Q: A tryptophan stands out in one of the target's loops. What is this protein, and what is the starting binder?

A: The target is an IrrE N-terminal-like domain-containing protein from a Vulcanimicrobiota bacterium, possibly just one domain of it. The binder is a helical miniprotein of 89 residues. All structures and outcomes here are computed by comparing predicted interfaces, and none is measured.

Q: I will take these as the sequences.

Target: MNLRRAFEMAREFSVRIEHADLGTWGAHELRSEYDPSGPVIRVNQRVIESLRANEAAQFISMAVGHELYHHLEHRGDVDRVADRKARERAADAFALELLNQCHFERNEVEPRSWLTEKGF

Starting binder: MSEAERRERVRRLTRLGVAALEEFSRKNGVPIDPEGIVRQFVAQIDAPDPDPAVFEARKDALAERLGEELFDELERAGHRALREFLASQ

Co-folded model of the target and the binder:
Amino acid sequence: MNLRRAFEMAREFSVRIEHADLGTWGAHELRSEYDPSGPVIRVNQRVIESLRANEAAQFISMAVGHELYHHLEHRGDVDRVADRKARERAADAFALELLNQCHFERNEVEPRSWLTEKGF
Amino acid sequence: MSEAERRERVRRLTRLGVAALEEFSRKNGVPIDPEGIVRQFVAQIDAPDPDPAVFEARKDALAERLGEELFDELERAGHRALREFLASQ
Repeated sequence: MNLRRAFEMAREFSVRIEHADLGTWGAHELRSEYDPSGPVIRVNQRVIESLRANEAAQFISMAVGHELYHHLEHRGDVDRVADRKARERAADAFALELLNQCHFERNEVEPRSWLTEKGF
Repeated sequence: MSEAERRERVRRLTRLGVAALEEFSRKNGVPIDPEGIVRQFVAQIDAPDPDPAVFEARKDALAERLGEELFDELERAGHRALREFLASQ
């Protein structure tokens, strides 16, 4: 798993990352949020604190990747999917692609992925 | 936490949520019921056995009525109110 790729990409796009208590709203805890006015990604500290360290690292990486998709959407780099649930699934898929990116040595062929094909 | 303390927390959260949604409604010229909306979501906070499907269905209904862009803005307004509430604890 590549736990660093989402953070590297956020840095490349100058998106700040914060841990903050986002509480709960209704039946679900908010995992994270994207605020285009920063731009800033906030990951819910309440959820981070409930997890073991290795689980927390994976959670943060997934949350950052998910919200980074919304940043790319806001920039117009990715087309906005009209259906809200499909859009959230696309954000999760993007985060998984980042998490599953392999670090390849120079002499190895890097597998083509949706992210690579889109120039990310 | 006592029952009285919980009720006061709910009141404070409701006031912040209503204020945020009133501003949203005024800014966008959209007729909504801020108190009704906020109370629906705040009731889930106190529910002994919250149902995620009910929460999502309420969001879907708002998104259908407002359109996706206005719903995103409304949701950001609600999240901001919750952050202000948590900061005041």

A: Each design makes substitutions in the binder and is compared with the template, the best design so far. The starting binder has no reliable predicted pose, so its residues have no known target partners.

Q: Take tyrosine in place of both Asp60 and Leu82, with glutamate in place of Arg83. Is this predicted to be the better binder?

A: No, it is predicted to be worse. The substitutions put aromatic rings on the third and fourth helices and reverse a charge, but the binder still finds no dependable position.

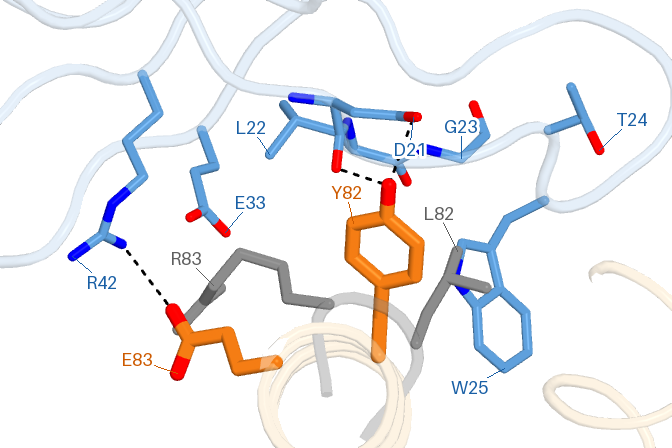
Tyrosine in place of Leu82 and glutamate in place of Arg83 near target Leu22, Trp25, Glu33 and Arg42, with old side chains gray, new ones orange and target residues blue. Only one of the repeated predictions is pictured each time, with dashes for its possible hydrogen bonds; only those that persist from model to model count as bonds in the text.

Q: Is weaker binding predicted with leucine in place of Glu56 and glutamine in place of Glu68?

A: Yes, weaker binding is predicted. The pose stays uncertain, though removing acids from the third and fourth helices may be unhelpful near the target's arginines.

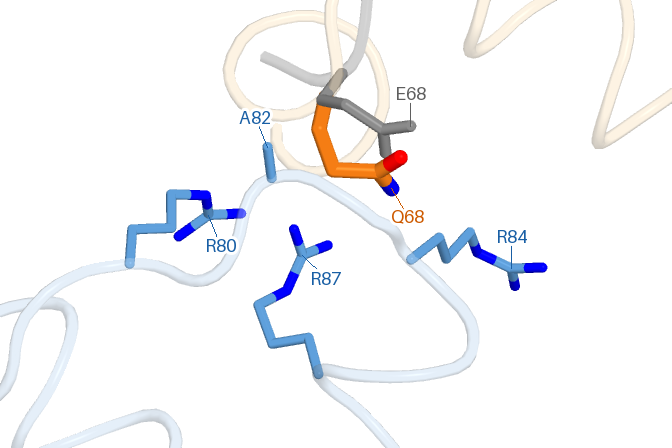
Glutamine in place of Glu68, with target Arg80, Arg84 and Arg87.

Q: Would aspartate in place of Val42, tyrosine in place of Phe55 and alanine in place of Arg83 be expected to mature affinity?

A: No, they are predicted to erode it. They span the second through fourth helices, and without a settled pose none can be singled out.

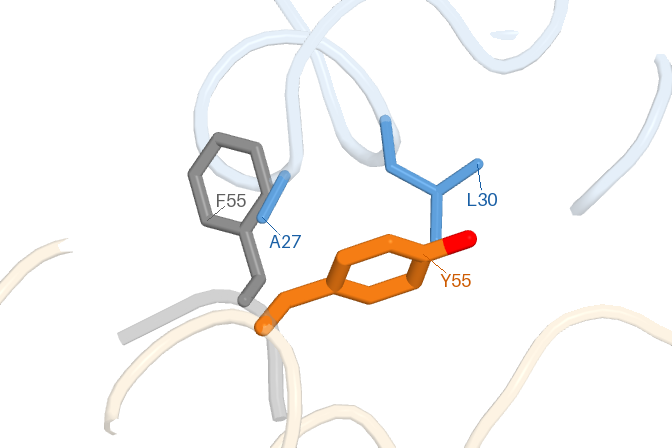
Tyrosine in place of Phe55 near target Ala27 and Leu30, with the old binder laid onto the new pose.

Q: What is the expected effect of tryptophan in place of Val42 and glutamate in place of Asp60?

A: Essentially no effect is expected, and the template stays. Contacts do emerge: the binder's Trp42 rests against target Trp25, and its Glu60 forms a salt bridge with target Lys85. Both pairings make chemical sense, yet bring no overall gain.

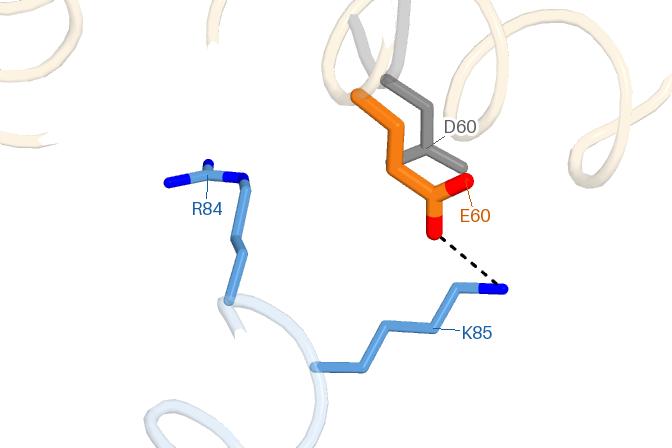
Glutamate in place of Asp60, with target Arg84 and Lys85.

Q: Is the binder predicted to improve with methionine in place of Leu13, tyrosine in place of Asp60 and tryptophan in place of Phe71?

A: No, it is predicted to be worse. Larger side chains on the first, third and fourth helices leave the placement unresolved, so no contact explains the loss.

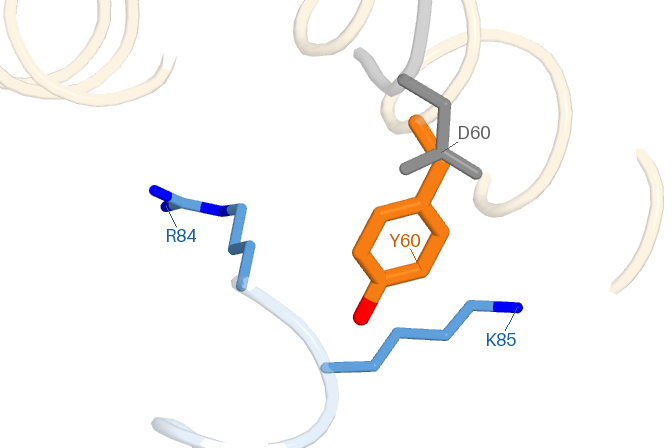
Tyrosine in place of Asp60, with target Arg84 and Lys85.

Q: Is weaker binding expected from leucine in place of Phe41, glutamine in place of Phe71 and tyrosine in place of Leu82?

A: Yes, weaker binding is expected, again without a trustworthy pose. Losing rings from the second and fourth helices might cost packing, within the binder or against the target.

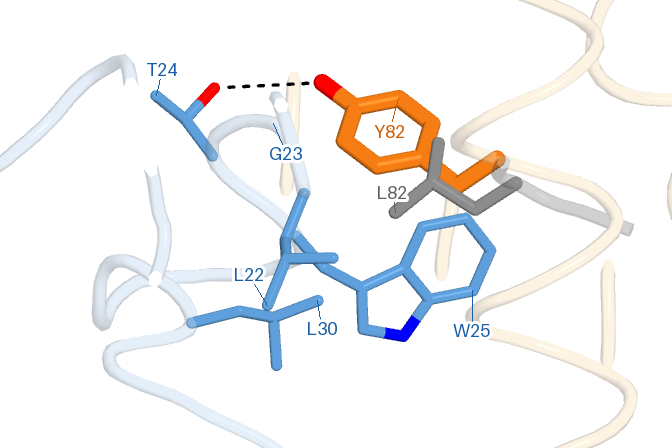
Tyrosine in place of Leu82, with target Leu22, Trp25 and Leu30.

Q: Would isoleucine in place of Arg83, alone, be predicted to mature affinity?

A: No, predicted affinity falls. No contacts can be assigned, but glutamate, alanine and isoleucine here have all appeared in poorer designs, suggesting that the long, positive side chain is useful.

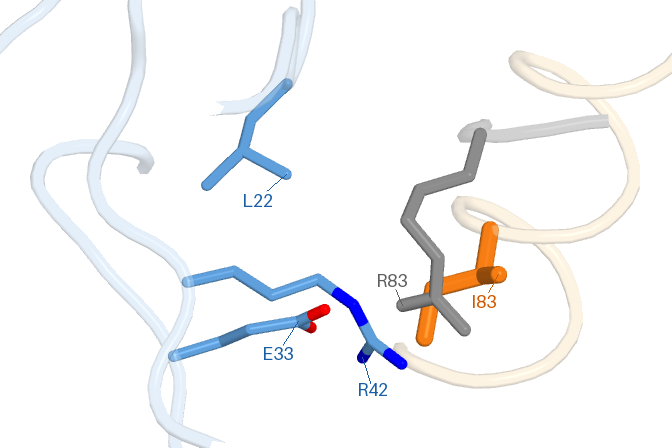
Isoleucine in place of Arg83, with target Leu22, Glu33 and Arg42.

Q: What should I expect from tyrosine in place of Lys59, on the third helix?

A: It is expected to diminish binding. The binder remains without a clear position, so the cause is unknown.

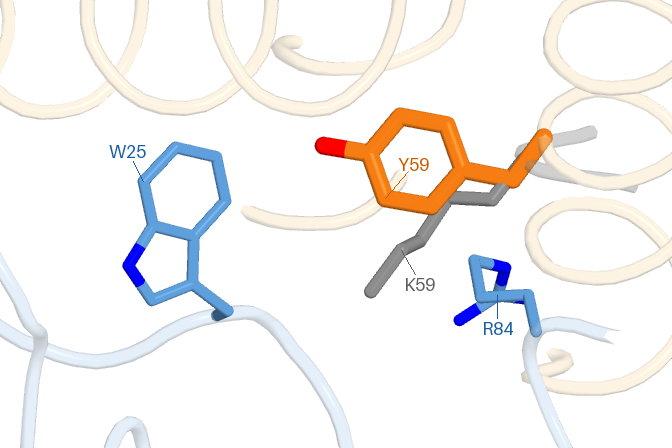
Tyrosine in place of Lys59, with target Trp25 and Arg84.

Q: Do methionine in place of Phe41, tyrosine in place of Val42 and tyrosine in place of the loop residue Pro50 make a better predicted binder?

A: No, it is predicted to be comparable. The pose is still unsettled, and the starting binder remains the template.

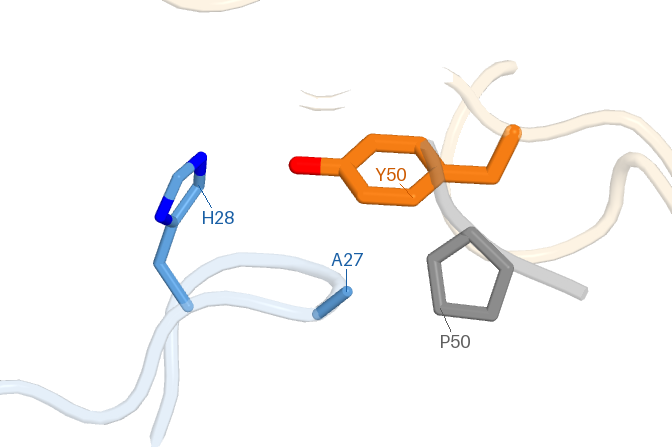
Tyrosine in place of Pro50, with target Ala27 and His28.

Q: Is weaker binding predicted with phenylalanine in place of Ala63, on the third helix?

A: No, better binding is predicted, and this becomes the template. The binder now takes a definite pose, with Phe63 against the target's helical Arg84 and Arg87. Arginine offers a long stalk and a flat, charged tip, so an aromatic ring probably finds purchase that alanine cannot.

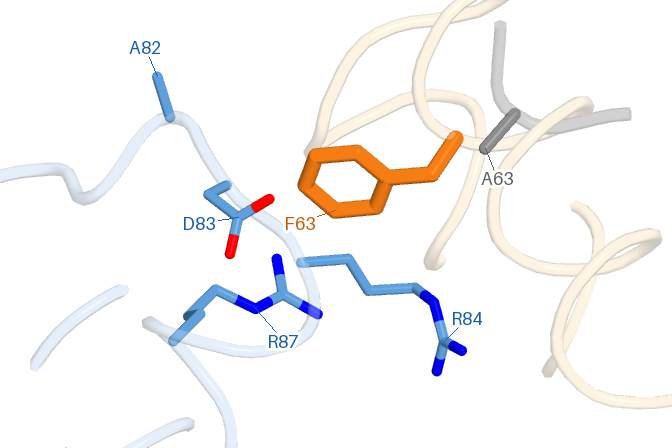
Phenylalanine in place of Ala63, with target Arg84 and Arg87.

Q: Would alanine in place of Phe63, with arginine in place of both His79 and Leu86, be expected to mature affinity?

A: In the template, Phe63 lies on those target arginines, His79 touches target Leu30 and hydrogen-bonds to target Glu33, and Leu86 meets target Asp21. Replacing them is predicted to erode affinity sharply, and the pose dissolves. Losing the ring is a plausible cause, though the new arginines may contribute.

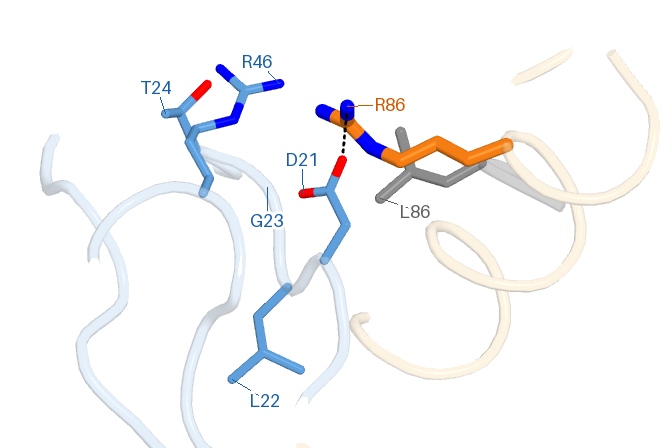
Arginine in place of Leu86, with target Asp21, Leu22 and Arg46.

Q: What is the expected effect of aspartate in place of Glu68 and valine in place of Leu86?

A: Glu68 forms salt bridges with target Arg80 and Arg87 but sits near the like-charged target Glu73, while Leu86 touches target Asp21. The pair is expected to enhance binding and is carried forward. Asp68 keeps the bridges without that close approach to Glu73, and Val86 still reaches Asp21. The shorter acid may ease repulsion, although neither substitution is tested alone.

Elsewhere, binder Pro50 and Phe55 gain contact with target Ala27 and Trp25, respectively. Binder Asp72 switches from target Arg87 to Arg80, which binder Glu69 releases.

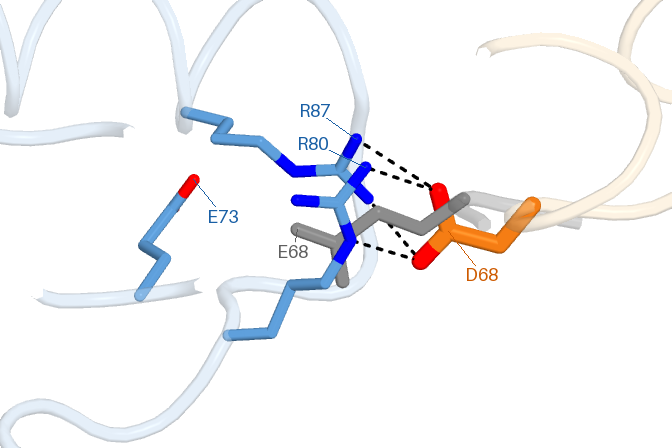
Aspartate in place of Glu68, with target Glu73, Arg80 and Arg87.

Q: Is tryptophan in place of Gln44, on the second helix, predicted to give a better binder?

A: Gln44 has no consistent partner on the target. The substitution is predicted to be worse. Trp44 reaches target His28, but binder Phe55 loses target Trp25, so in this setting the new contact may come at another's expense.

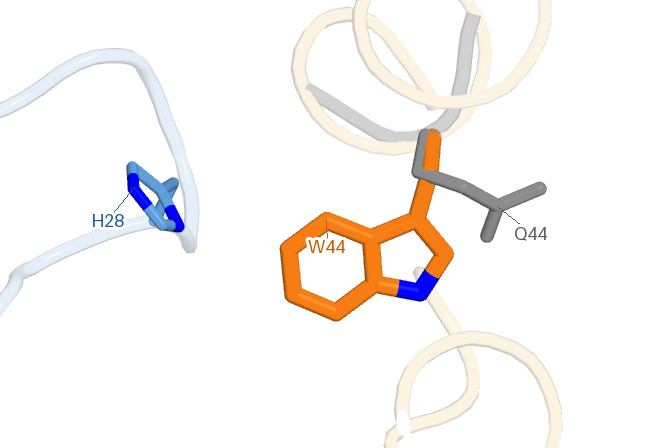
Tryptophan in place of Gln44, with target His28.

Q: Is weaker binding expected with leucine in place of Lys59?

A: Lys59 lies against target Arg84, bringing positive charges together. Much weaker binding is expected from replacing it. Leu59 still touches Arg84, the repulsion is gone, and binder Asp72 regains its bridge to target Arg87, so the contacts do not explain the drop.

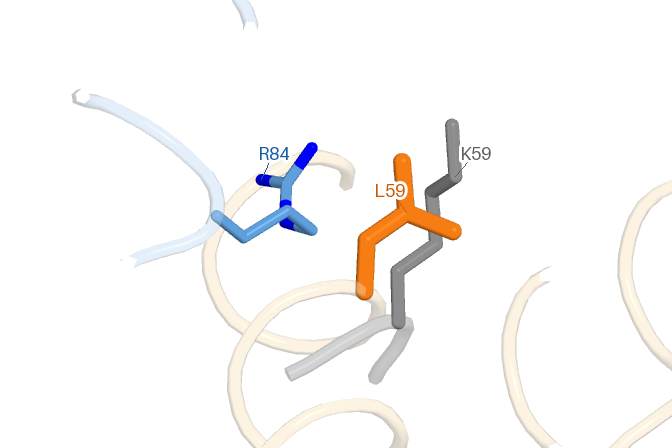
Leucine in place of Lys59, with target Arg84.

Q: Would tryptophan in place of Gln44 and leucine in place of Lys59 together be predicted to mature affinity?

A: The template again has Gln44 free and Lys59 against target Arg84. The combination is predicted to erode affinity greatly. No reliable pose survives, so neither substitution appears to rescue the other.

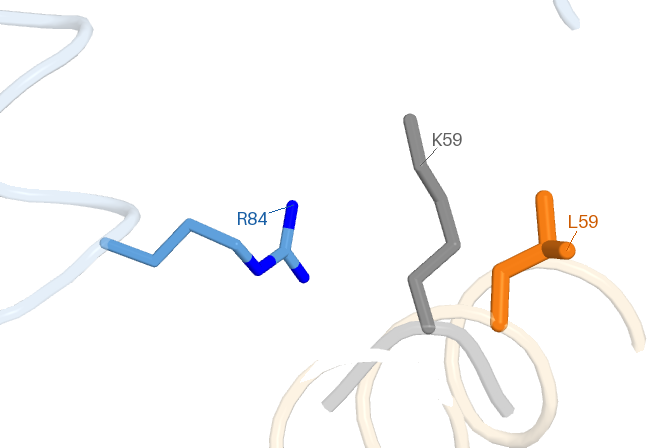
Leucine in place of Lys59 near target Arg84, with the variant laid onto the earlier design's pose.

Q: What should I expect from leucine in place of Lys59 with lysine in place of His79?

A: Here Lys59 touches target Arg84 and His79 touches target Leu30. Binding is expected to diminish greatly, and the pose is lost. Lysine may fit beside a leucine less well than histidine's ring does, but Leu59 alone already causes a large predicted loss.

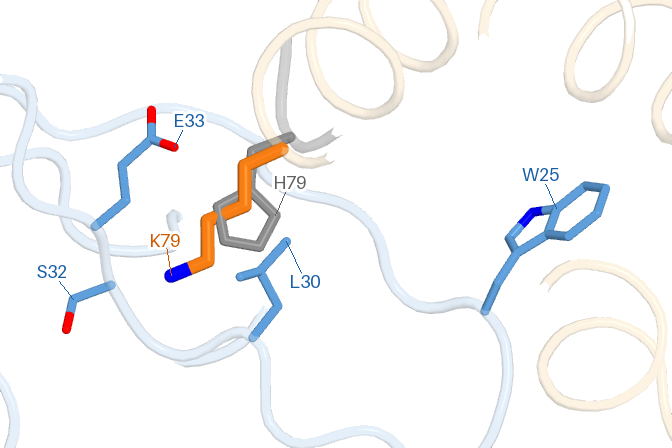
Lysine in place of His79, with target Trp25, Leu30 and Glu33.

Q: Do tryptophan in place of Gln44, phenylalanine in place of Arg58 and leucine in place of Lys59 make a better predicted binder?

A: Neither Gln44 nor Arg58 holds a steady contact, while Lys59 adjoins target Arg84. This design is predicted to be far better and becomes the template. Trp44 covers target Ala27 and His28, and Leu59 meets Arg84 without a charge conflict. Binder Leu13, Phe41 and His79 gain target Trp25, His28 and Glu33, respectively, while binder Pro52, Phe55 and Leu82 lose target Ala27, Trp25 and Leu22.

Phe58 has no steady target contact, yet it alone separates this design from the much poorer Trp44 and Leu59 pair. It may act indirectly, perhaps by changing how the binder's helices sit together.

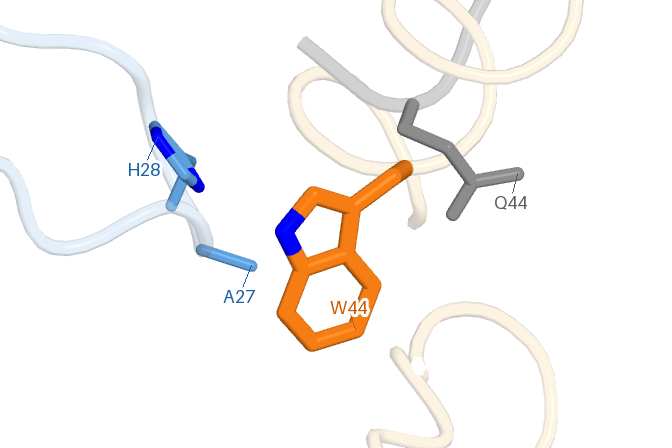
Tryptophan in place of Gln44, with target Ala27 and His28.

Q: Which design is best overall?

A: That one, which carries Trp44, Phe58, Leu59, Phe63, Asp68 and Val86. It has a confidently modelled interface and is predicted to bind far better than the start.

Final binder: MSEAERRERVRRLTRLGVAALEEFSRKNGVPIDPEGIVRQFVAWIDAPDPDPAVFEAFLDALFERLGDELFDELERAGHRALREFVASQ

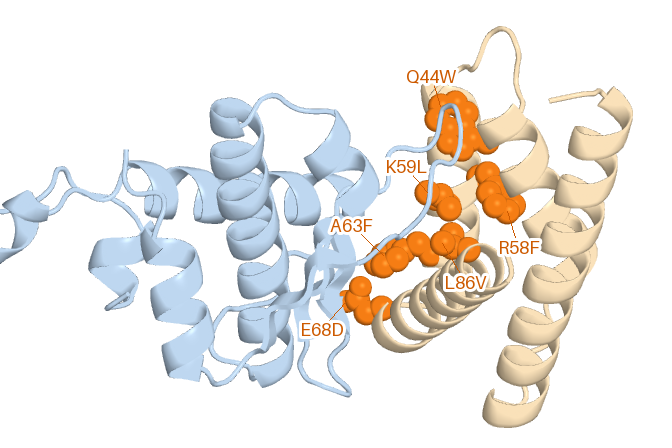
The whole final complex, with the target pale blue, the binder pale orange and side chains that differ from the start as orange spheres.

Q: What does this target want from a binder?

A: At the target's basic patch, the predictions favor greasy side chains flanked by acids. Binder Leu59, Phe63 and Phe71 surround Arg84, with the ring at 63 a gain on its own. Binder Glu56 and Asp60 also bridge to Arg84, Asp60 to Lys85, Asp68 to Arg80 and Arg87, and Asp72 to Arg80.

At the target's tryptophan loop, they favor hydrophobic cover: binder Leu13, Ile45, Leu82, Phe85 and Val86 around Trp25, with Phe41, Trp44 and Pro50 along Ala27 and His28. Target Glu33 takes a hydrogen bond from binder His79 and a salt bridge from binder Arg83, despite the nearby target Arg42.

The predictions discourage replacing Arg83 or shrinking Phe63 and, less directly, removing the acids or putting lysine or arginine at 79. They also warn against adding Trp44 or Leu59 separately, since these are favored only together with Phe58.